Designing a minibinder against a MarR family protein

The surface covered by this binder was a mostly helical patch on a MarR family protein from Pseudomonadota, where exposed hydrophobic side chains lay among positively charged arginines. The binder was a helical protein of 93 residues. All structures and outcomes here were computed, so experiments might tell a different story.

Target sequence: MNDFIQAQGTAFLAHLLRRLADELVQGAAEWYPTVGVNAPPRTLSTLVALDEHGPLGVTELAGRLRQSHPLVIVWIRELSRLSLVEQTDDPVDRRRTVVRLTAAGRREVVKARAALQVMAEASRGLLALAGSGTWDALWAMERGCRERPFVERLRAAAAKGEARASRKQAATAPRRRPAARAR

Starting binder: SELEDVVYNAEQARAAFKSAAKEVLKGNEKSREAAKELAKAYEEALKKALKLIEKEIKEEKSKKDKGDLKELYKLFKKYKKEDKGLIKFVRKS

Predicted complex (target, then binder):
Amino acid sequence: MNDFIQAQGTAFLAHLLRRLADELVQGAAEWYPTVGVNAPPRTLSTLVALDEHGPLGVTELAGRLRQSHPLVIVWIRELSRLSLVEQTDDPVDRRRTVVRLTAAGRREVVKARAALQVMAEASRGLLALAGSGTWDALWAMERGCRERPFVERLRAAAAKGEARASRKQAATAPRRRPAARAR
Amino acid sequence: SELEDVVYNAEQARAAFKSAAKEVLKGNEKSREAAKELAKAYEEALKKALKLIEKEIKEEKSKKDKGDLKELYKLFKKYKKEDKGLIKFVRKS
Repeated sequence: MNDFIQAQGTAFLAHLLRRLADELVQGAAEWYPTVGVNAPPRTLSTLVALDEHGPLGVTELAGRLRQSHPLVIVWIRELSRLSLVEQTDDPVDRRRTVVRLTAAGRREVVKARAALQVMAEASRGLLALAGSGTWDALWAMERGCRERPFVERLRAAAAKGEARASRKQAATAPRRRPAARAR
Repeated sequence: SELEDVVYNAEQARAAFKSAAKEVLKGNEKSREAAKELAKAYEEALKKALKLIEKEIKEEKSKKDKGDLKELYKLFKKYKKEDKGLIKFVRKS
């Protein structure tokens, strides 16, 4: 075992996930332009959502993508500057604006979908190194964090340690400690 | 982009602060020092985001894109207003 972080065990789960995410993001950033995808990779899910569901408001996009309203606004602006989307009044409710694909946006989605198939194949190859079930396990972890914020797991672990220390202290007297972010 | 980064960082800082502040609201005073540190980080991230958005508004020539930036600015100003009382609460002596 030659990796210092690996040797430290699961306390550095976030560090490991950050390293993996950085590798995938770097690879995507280098690769997508070479296959003609002009949209920033992080905006591709927005383009796909608009292609599948037709025009959507920013609030609807944020909900479907499980992303904050401000980030979706940033992504819409980036796509608009590339002339891939436009904002128009909702024909049903004129108080609301919707985001829709332009003709260029629809052509970009065709290229993006082809590129996403290659991305999926490469991702499957990577996941296969870890064995069957890895994809489902990662989504189980994501769901677990959505249902129970990780800090609550930390608090529970701390409380359990305190209870165990107290029982040990009562039996023998006397008496007796988290992580980082990723993007 | 720099804009995406500062927006993302402000959102993350807000979430972390509000999580810790909720513990203080429940009476968990052990969380107060963490909430204070997270409030500081959140205020700094908000200030950075608002400053960059304001700069981008001044430099933007597209009427439509400027509107998007103004909407983004309005949302972060709303965050600042909404969270002001909670920040004061976690900092009380």

The starting design was the first lead, and each variant was built from and compared with the current lead. Mutations always refer to the binder.

The first variant combined S1->K, E4->M, E11->H and L75->Y, which the model said likely diminished binding greatly. In the lead, binder E4 in helix 1 formed a salt bridge with target R42 and a hydrogen bond with target W75, while binder S1, E11 and L75 met target E78, S68 and P70, respectively. Methionine could not keep that bridge, but the variant had no reliable placement, and no single mutation could be blamed.

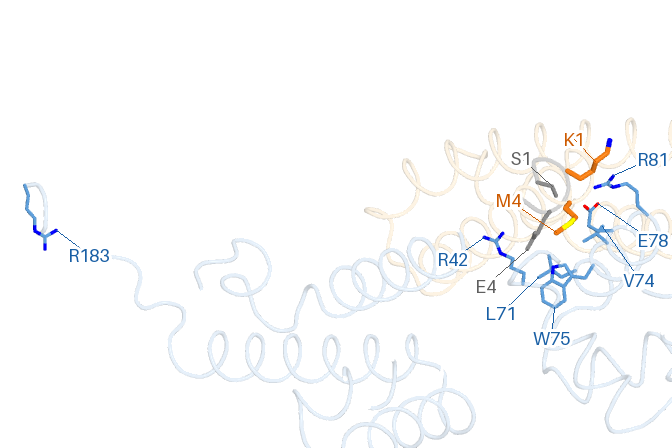
E4->M and S1->K near target R42, W75 and E78, with old side chains gray, new ones orange and target residues blue. Only one of the repeated predictions is pictured each time, with dashes for its possible hydrogen bonds; the discussion ignores those that don't recur across predictions.

The predicted effect on affinity of E4->A, D5->F, L72->F and L75->E was severely detrimental. Binder D5 had no stable contact to lose, but the set removed E4's charge and replaced two helix 3 leucines that rested on target P70. The model could not settle on a bound structure.

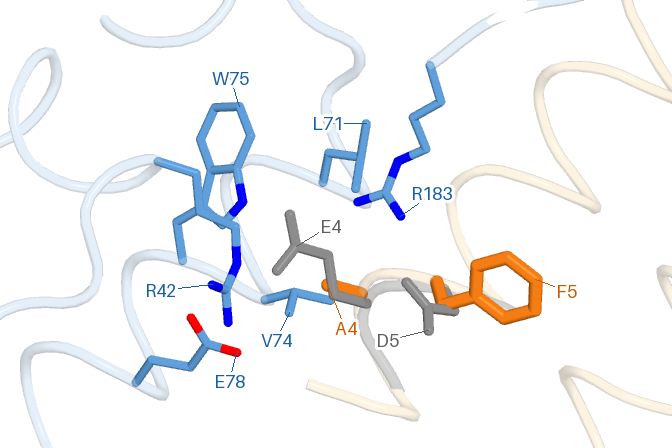
E4->A and D5->F, overlaid on the lead's pose, near target R42 and W75.

With E4->K, E60->N, L72->G and L75->I, the design was likely a far poorer binder than the current lead. Its position was uncertain, but charge offered a possible reason: a lysine replaced the partner of target R42, and binder E60, which had paired with target R77 and R81, became neutral.

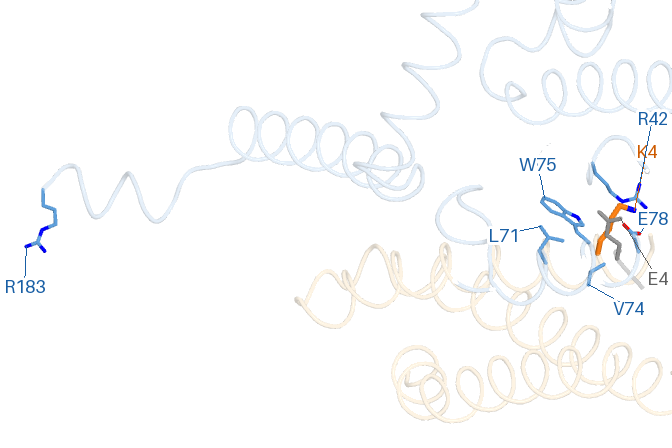
E4->K near target R42, W75 and E78.

According to the model, E11->D likely enhanced binding. The binder's glutamate had simply leaned against target S68, whereas aspartate, one carbon shorter, formed a hydrogen bond with it. The shorter reach probably suited the serine better. Elsewhere, binder L72 gained contact with target I73, and binder L75 with target H69. This variant became the current lead.

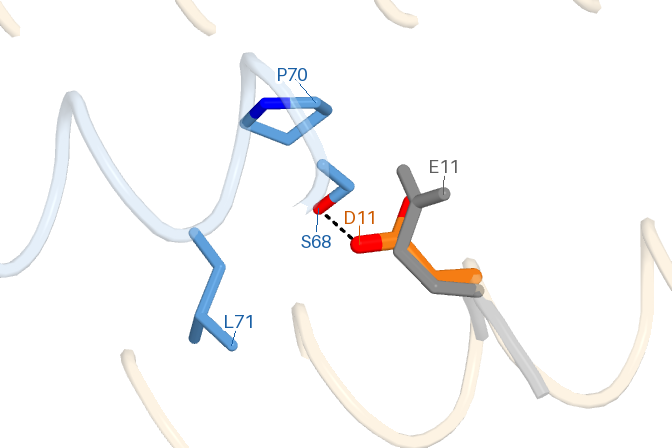
E11->D beside target S68, P70 and L71.

For D65->Q, no real effect on affinity was expected. In the current lead, binder D65 formed a salt bridge with target R81. Glutamine instead hydrogen-bonded to target R77, including its backbone, and lay against both arginines. The trade seemed to be even, and the lead kept D65.

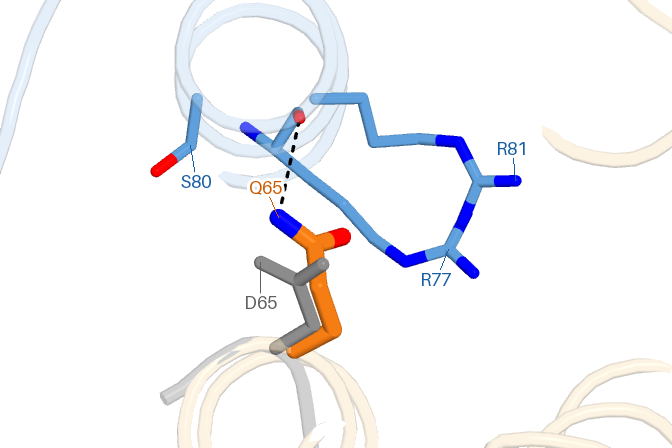
D65->Q beside target R77, S80 and R81.

L69->Y likely made a poorer binder than the current lead. Like the leucine, the tyrosine rested on target R77, and it added a hydrogen bond there. However, binder E56 lost its salt bridge to the same arginine, suggesting that the new bond displaced a more valuable one.

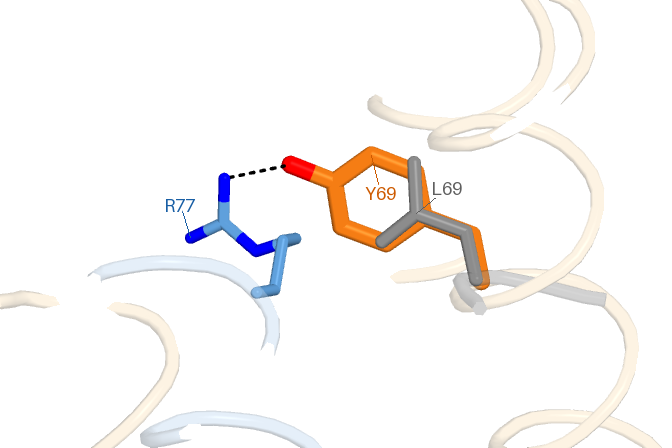
L69->Y beside target R77.

The model indicated that Y79->L likely diminished binding. The binder's tyrosine had covered target P70, while leucine made no lasting contact. Aromatic rings often sit well against proline, and the smaller side chain probably could not reach it.

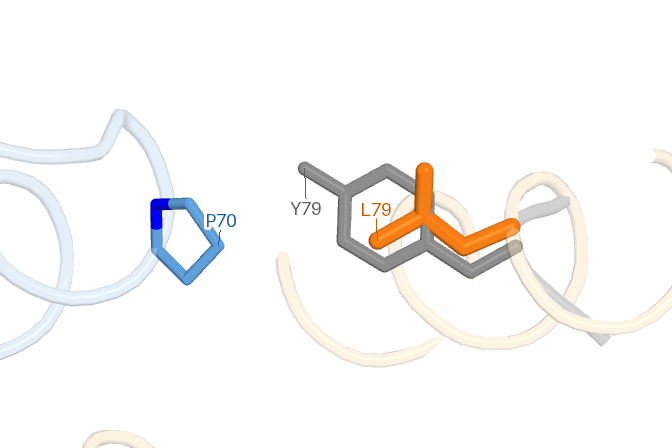
Y79->L beside target P70.

The computed effect of V7->S, E56->R, E60->D and L72->F on affinity was strongly detrimental. Binder V7 had nestled among target P70, L71 and V74, a greasy setting ill suited to serine, and both binder glutamates had paired with target R77. An arginine at 56 might have repelled that partner, though no dependable structure emerged to show it.

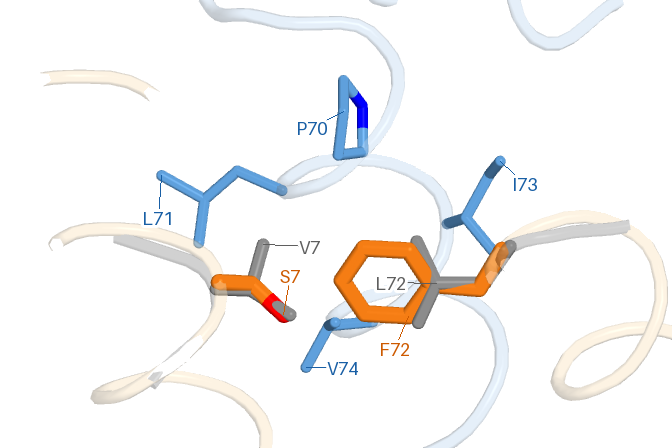
L72->F and V7->S, overlaid on the lead's pose, near target P70, L71, I73 and V74.

The variant carrying L3->A, Y8->F, E23->Q and E71->K likely bound far more weakly than the current lead. Binder L3, Y8 and E71 had touched target V74, L71 and I73, respectively, and binder E23 had formed a salt bridge with target R155. Lost packing and altered charge may both have mattered, but the model could not place the binder with confidence.

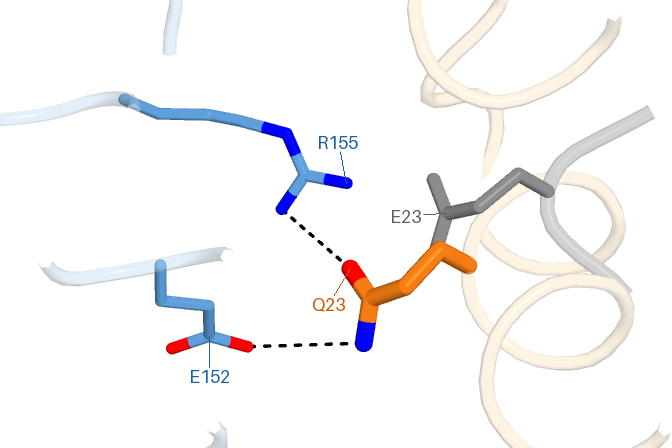
E23->Q near target E152 and R155.

From what the model said, L72->Y alone likely diminished binding sharply. The binder's leucine had fitted against target P70 and I73, and with tyrosine there was no convincing bound arrangement. This hydrophobic spot seemed to have little tolerance for a large ring with a polar tip.

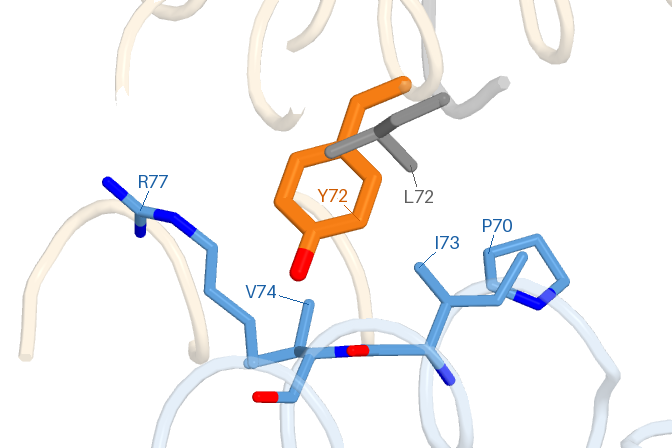
L72->Y near target P70, I73, V74 and R77.

The expected effect of E23->N on affinity was detrimental. Binder E23 had lain along target R155 and paired with its charge, while the shorter, neutral asparagine only grazed target E152. That suggested this salt bridge was worth keeping.

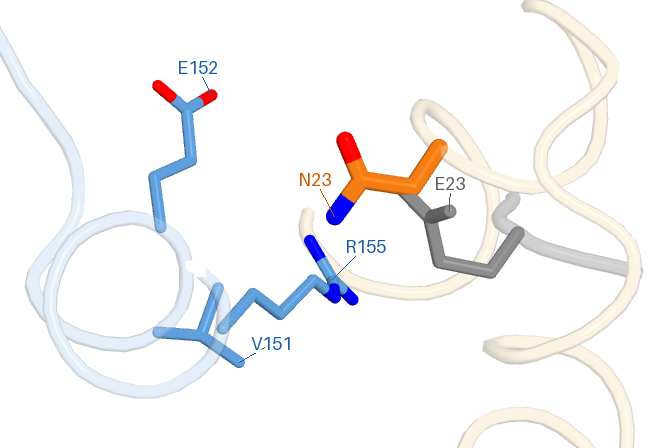
E23->N near target V151, E152 and R155.

Together, V7->L, E23->Y, L72->W and L75->E likely gave a much poorer binder than the current lead. The set enlarged two side chains facing target P70, removed the acid paired with target R155, and put a charge where binder L75 had met target H69 and P70. Without a trustworthy structure, these possible costs could not be separated.

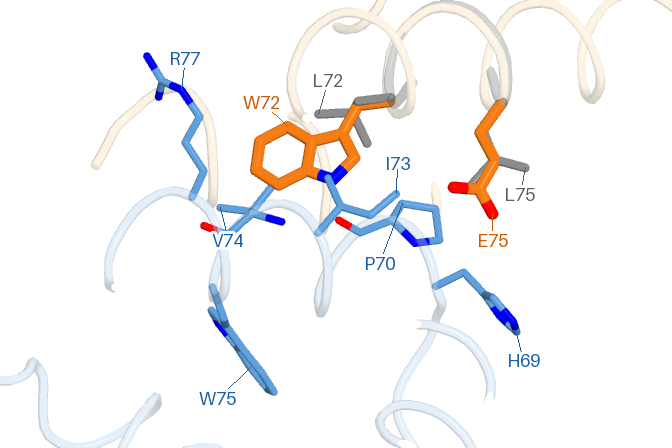
L72->W and L75->E, overlaid on the lead's pose, near target H69, P70 and I73.

By the model's account, E4->P, D68->V, L72->K and F76->G likely weakened binding greatly. Binder E4 and D68 had made polar contacts with target R42 and Q87, and binder L72 and F76 had both covered target P70. Proline and glycine can also destabilize helices, so the fold may have suffered too. The binding mode was left unresolved.

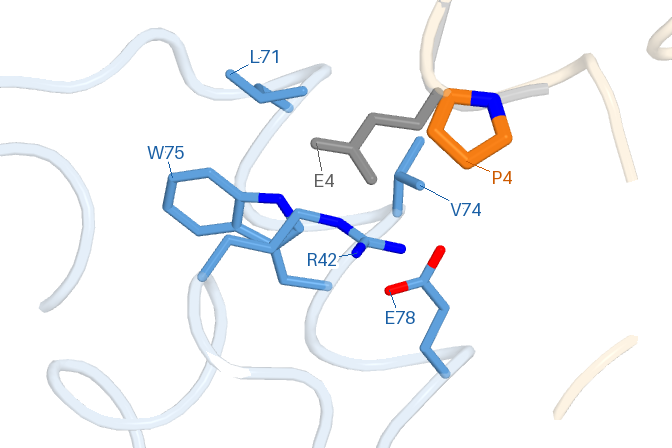
E4->P, overlaid on the lead's pose, near target R42, V74 and W75.

For L72->H, the modelled effect on affinity was heavily detrimental. The leucine's fit against target P70 and I73 again gave way to an uncertain placement. Histidine is smaller than tyrosine, so polarity or ring shape probably mattered here beyond size alone.

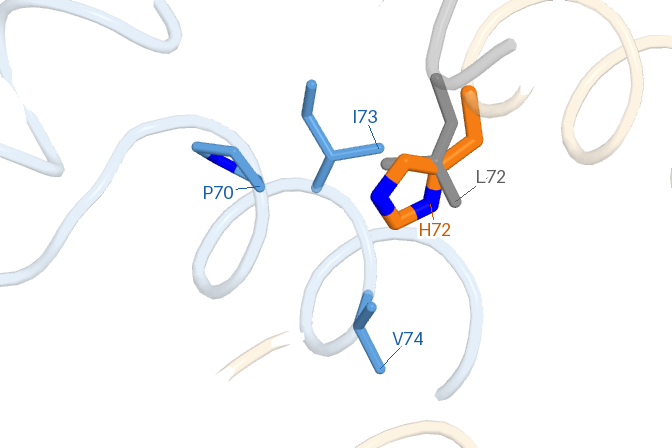
L72->H near target P70, I73 and V74.

D68->F likely produced a better binder than the current lead. The aspartate had hydrogen-bonded to target Q87, whereas phenylalanine spread across target I76, R77, S80, T97 and V99. The ring apparently buried a partly hydrophobic surface that the small acid had left unused. Binder D65 and E71 also gained hydrogen bonds to target S80 and T97, respectively. F68 joined D11 in the current lead.

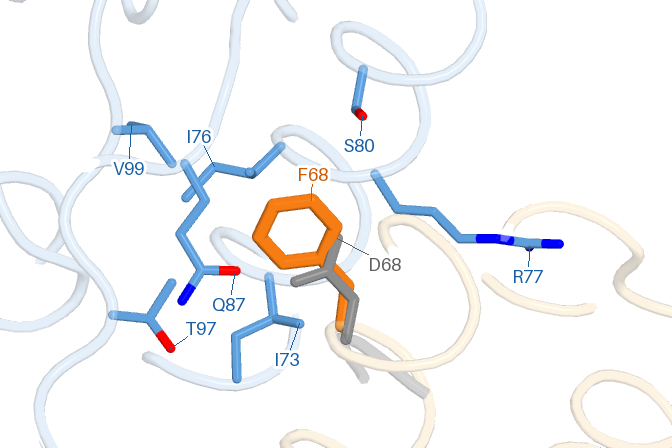
D68->F among target I76, R77, S80, Q87, T97 and V99.

The model suggested that E37->K, L50->F, D65->Q and L72->I together likely enhanced binding. Binder positions 37 and 50 had no persistent target contact before or after. Binder Q65 kept the hydrogen bond to target S80, added others to target R77 and rested on target R81. Isoleucine kept position 72 aliphatic while shifting its contacts from target P70 and I73 to I73 and V74.

Nearby, binder F68 exchanged target V99 for I73 and Q87, and binder E71 let go of target I73 and T97. No one mutation could take the credit, and D65->Q alone had looked neutral in an earlier lead. All four were carried forward.

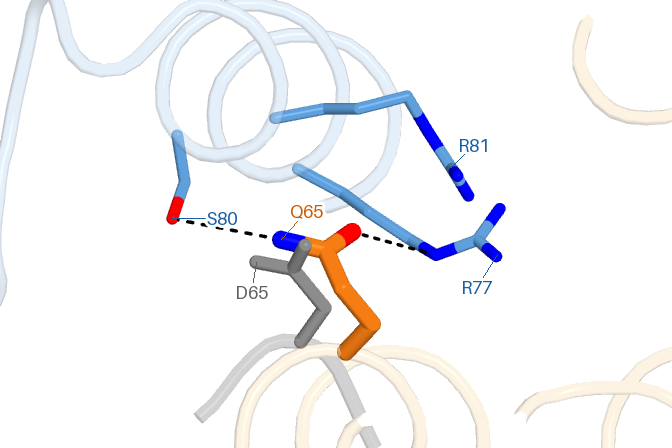
D65->Q beside target R77, S80 and R81.

Little effect on affinity was expected from E56->Y. The tyrosine gave up the salt bridge to target R77 without finding a stable contact, and binder Q65 lost a backbone hydrogen bond to that arginine. The contacts did not explain why these losses were tolerated. The lead kept E56.

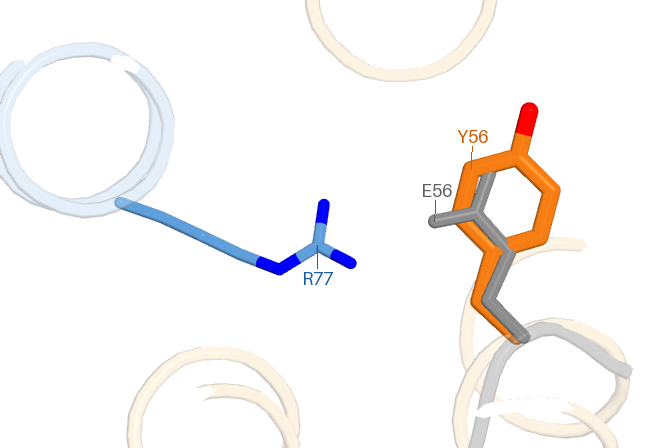
E56->Y near target R77.

With E4->V, D11->Y, Q65->W and F68->V, the variant was likely a far poorer binder than the current lead. It replaced the polar partners of target R42, S68 and S80 with more hydrophobic residues and removed the binder's ring at 68. Any of these could have contributed, and the model found no reliable way to seat it.

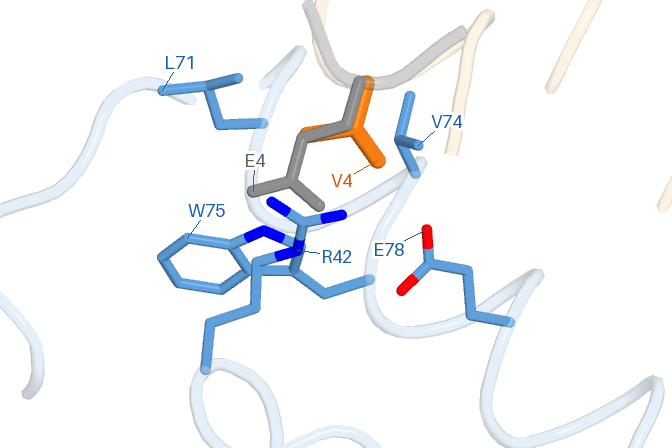
E4->V near target R42, L71 and W75.

The best design overall carried E11->D, E37->K, L50->F, D65->Q, D68->F and L72->I. It was predicted to bind far better than the start, with a confidently modelled interface.

Final binder: SELEDVVYNADQARAAFKSAAKEVLKGNEKSREAAKKLAKAYEEALKKAFKLIEKEIKEEKSKKQKGFLKEIYKLFKKYKKEDKGLIKFVRKS

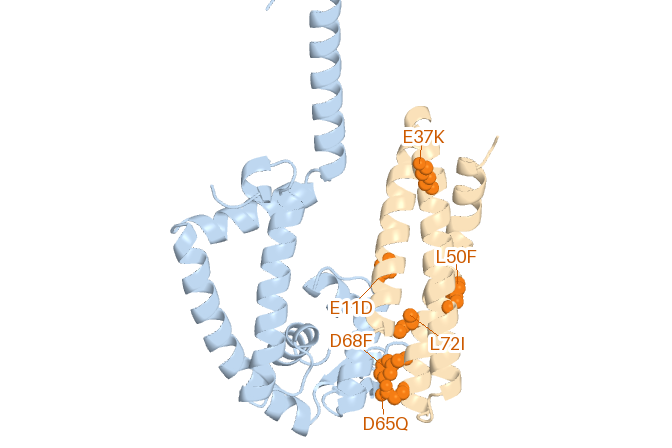
The final complex, with the target pale blue, the binder pale orange and side chains that differ from the start as orange spheres.

Taken together, the predictions favored a hydrophobic center over target P70, L71, I73 and V74, supplied by binder L3, V7, I72, L75, F76 and Y79. Binder position 72 suited leucine or isoleucine, 79 preferred tyrosine to leucine, and 69 preferred the reverse. Phenylalanine at 68 extended the packing toward target I76.

Around that center, they favored acids at binder positions 4, 23 and 60, facing target R42, R155 and R77, although 4 and 60 were only changed alongside other positions. A short aspartate at 11 suited target S68, while binder positions 56 and 65 were more forgiving. The changes to avoid were polar rings at 72, loss of the acid at 23, and combinations that disturbed several established contacts at once.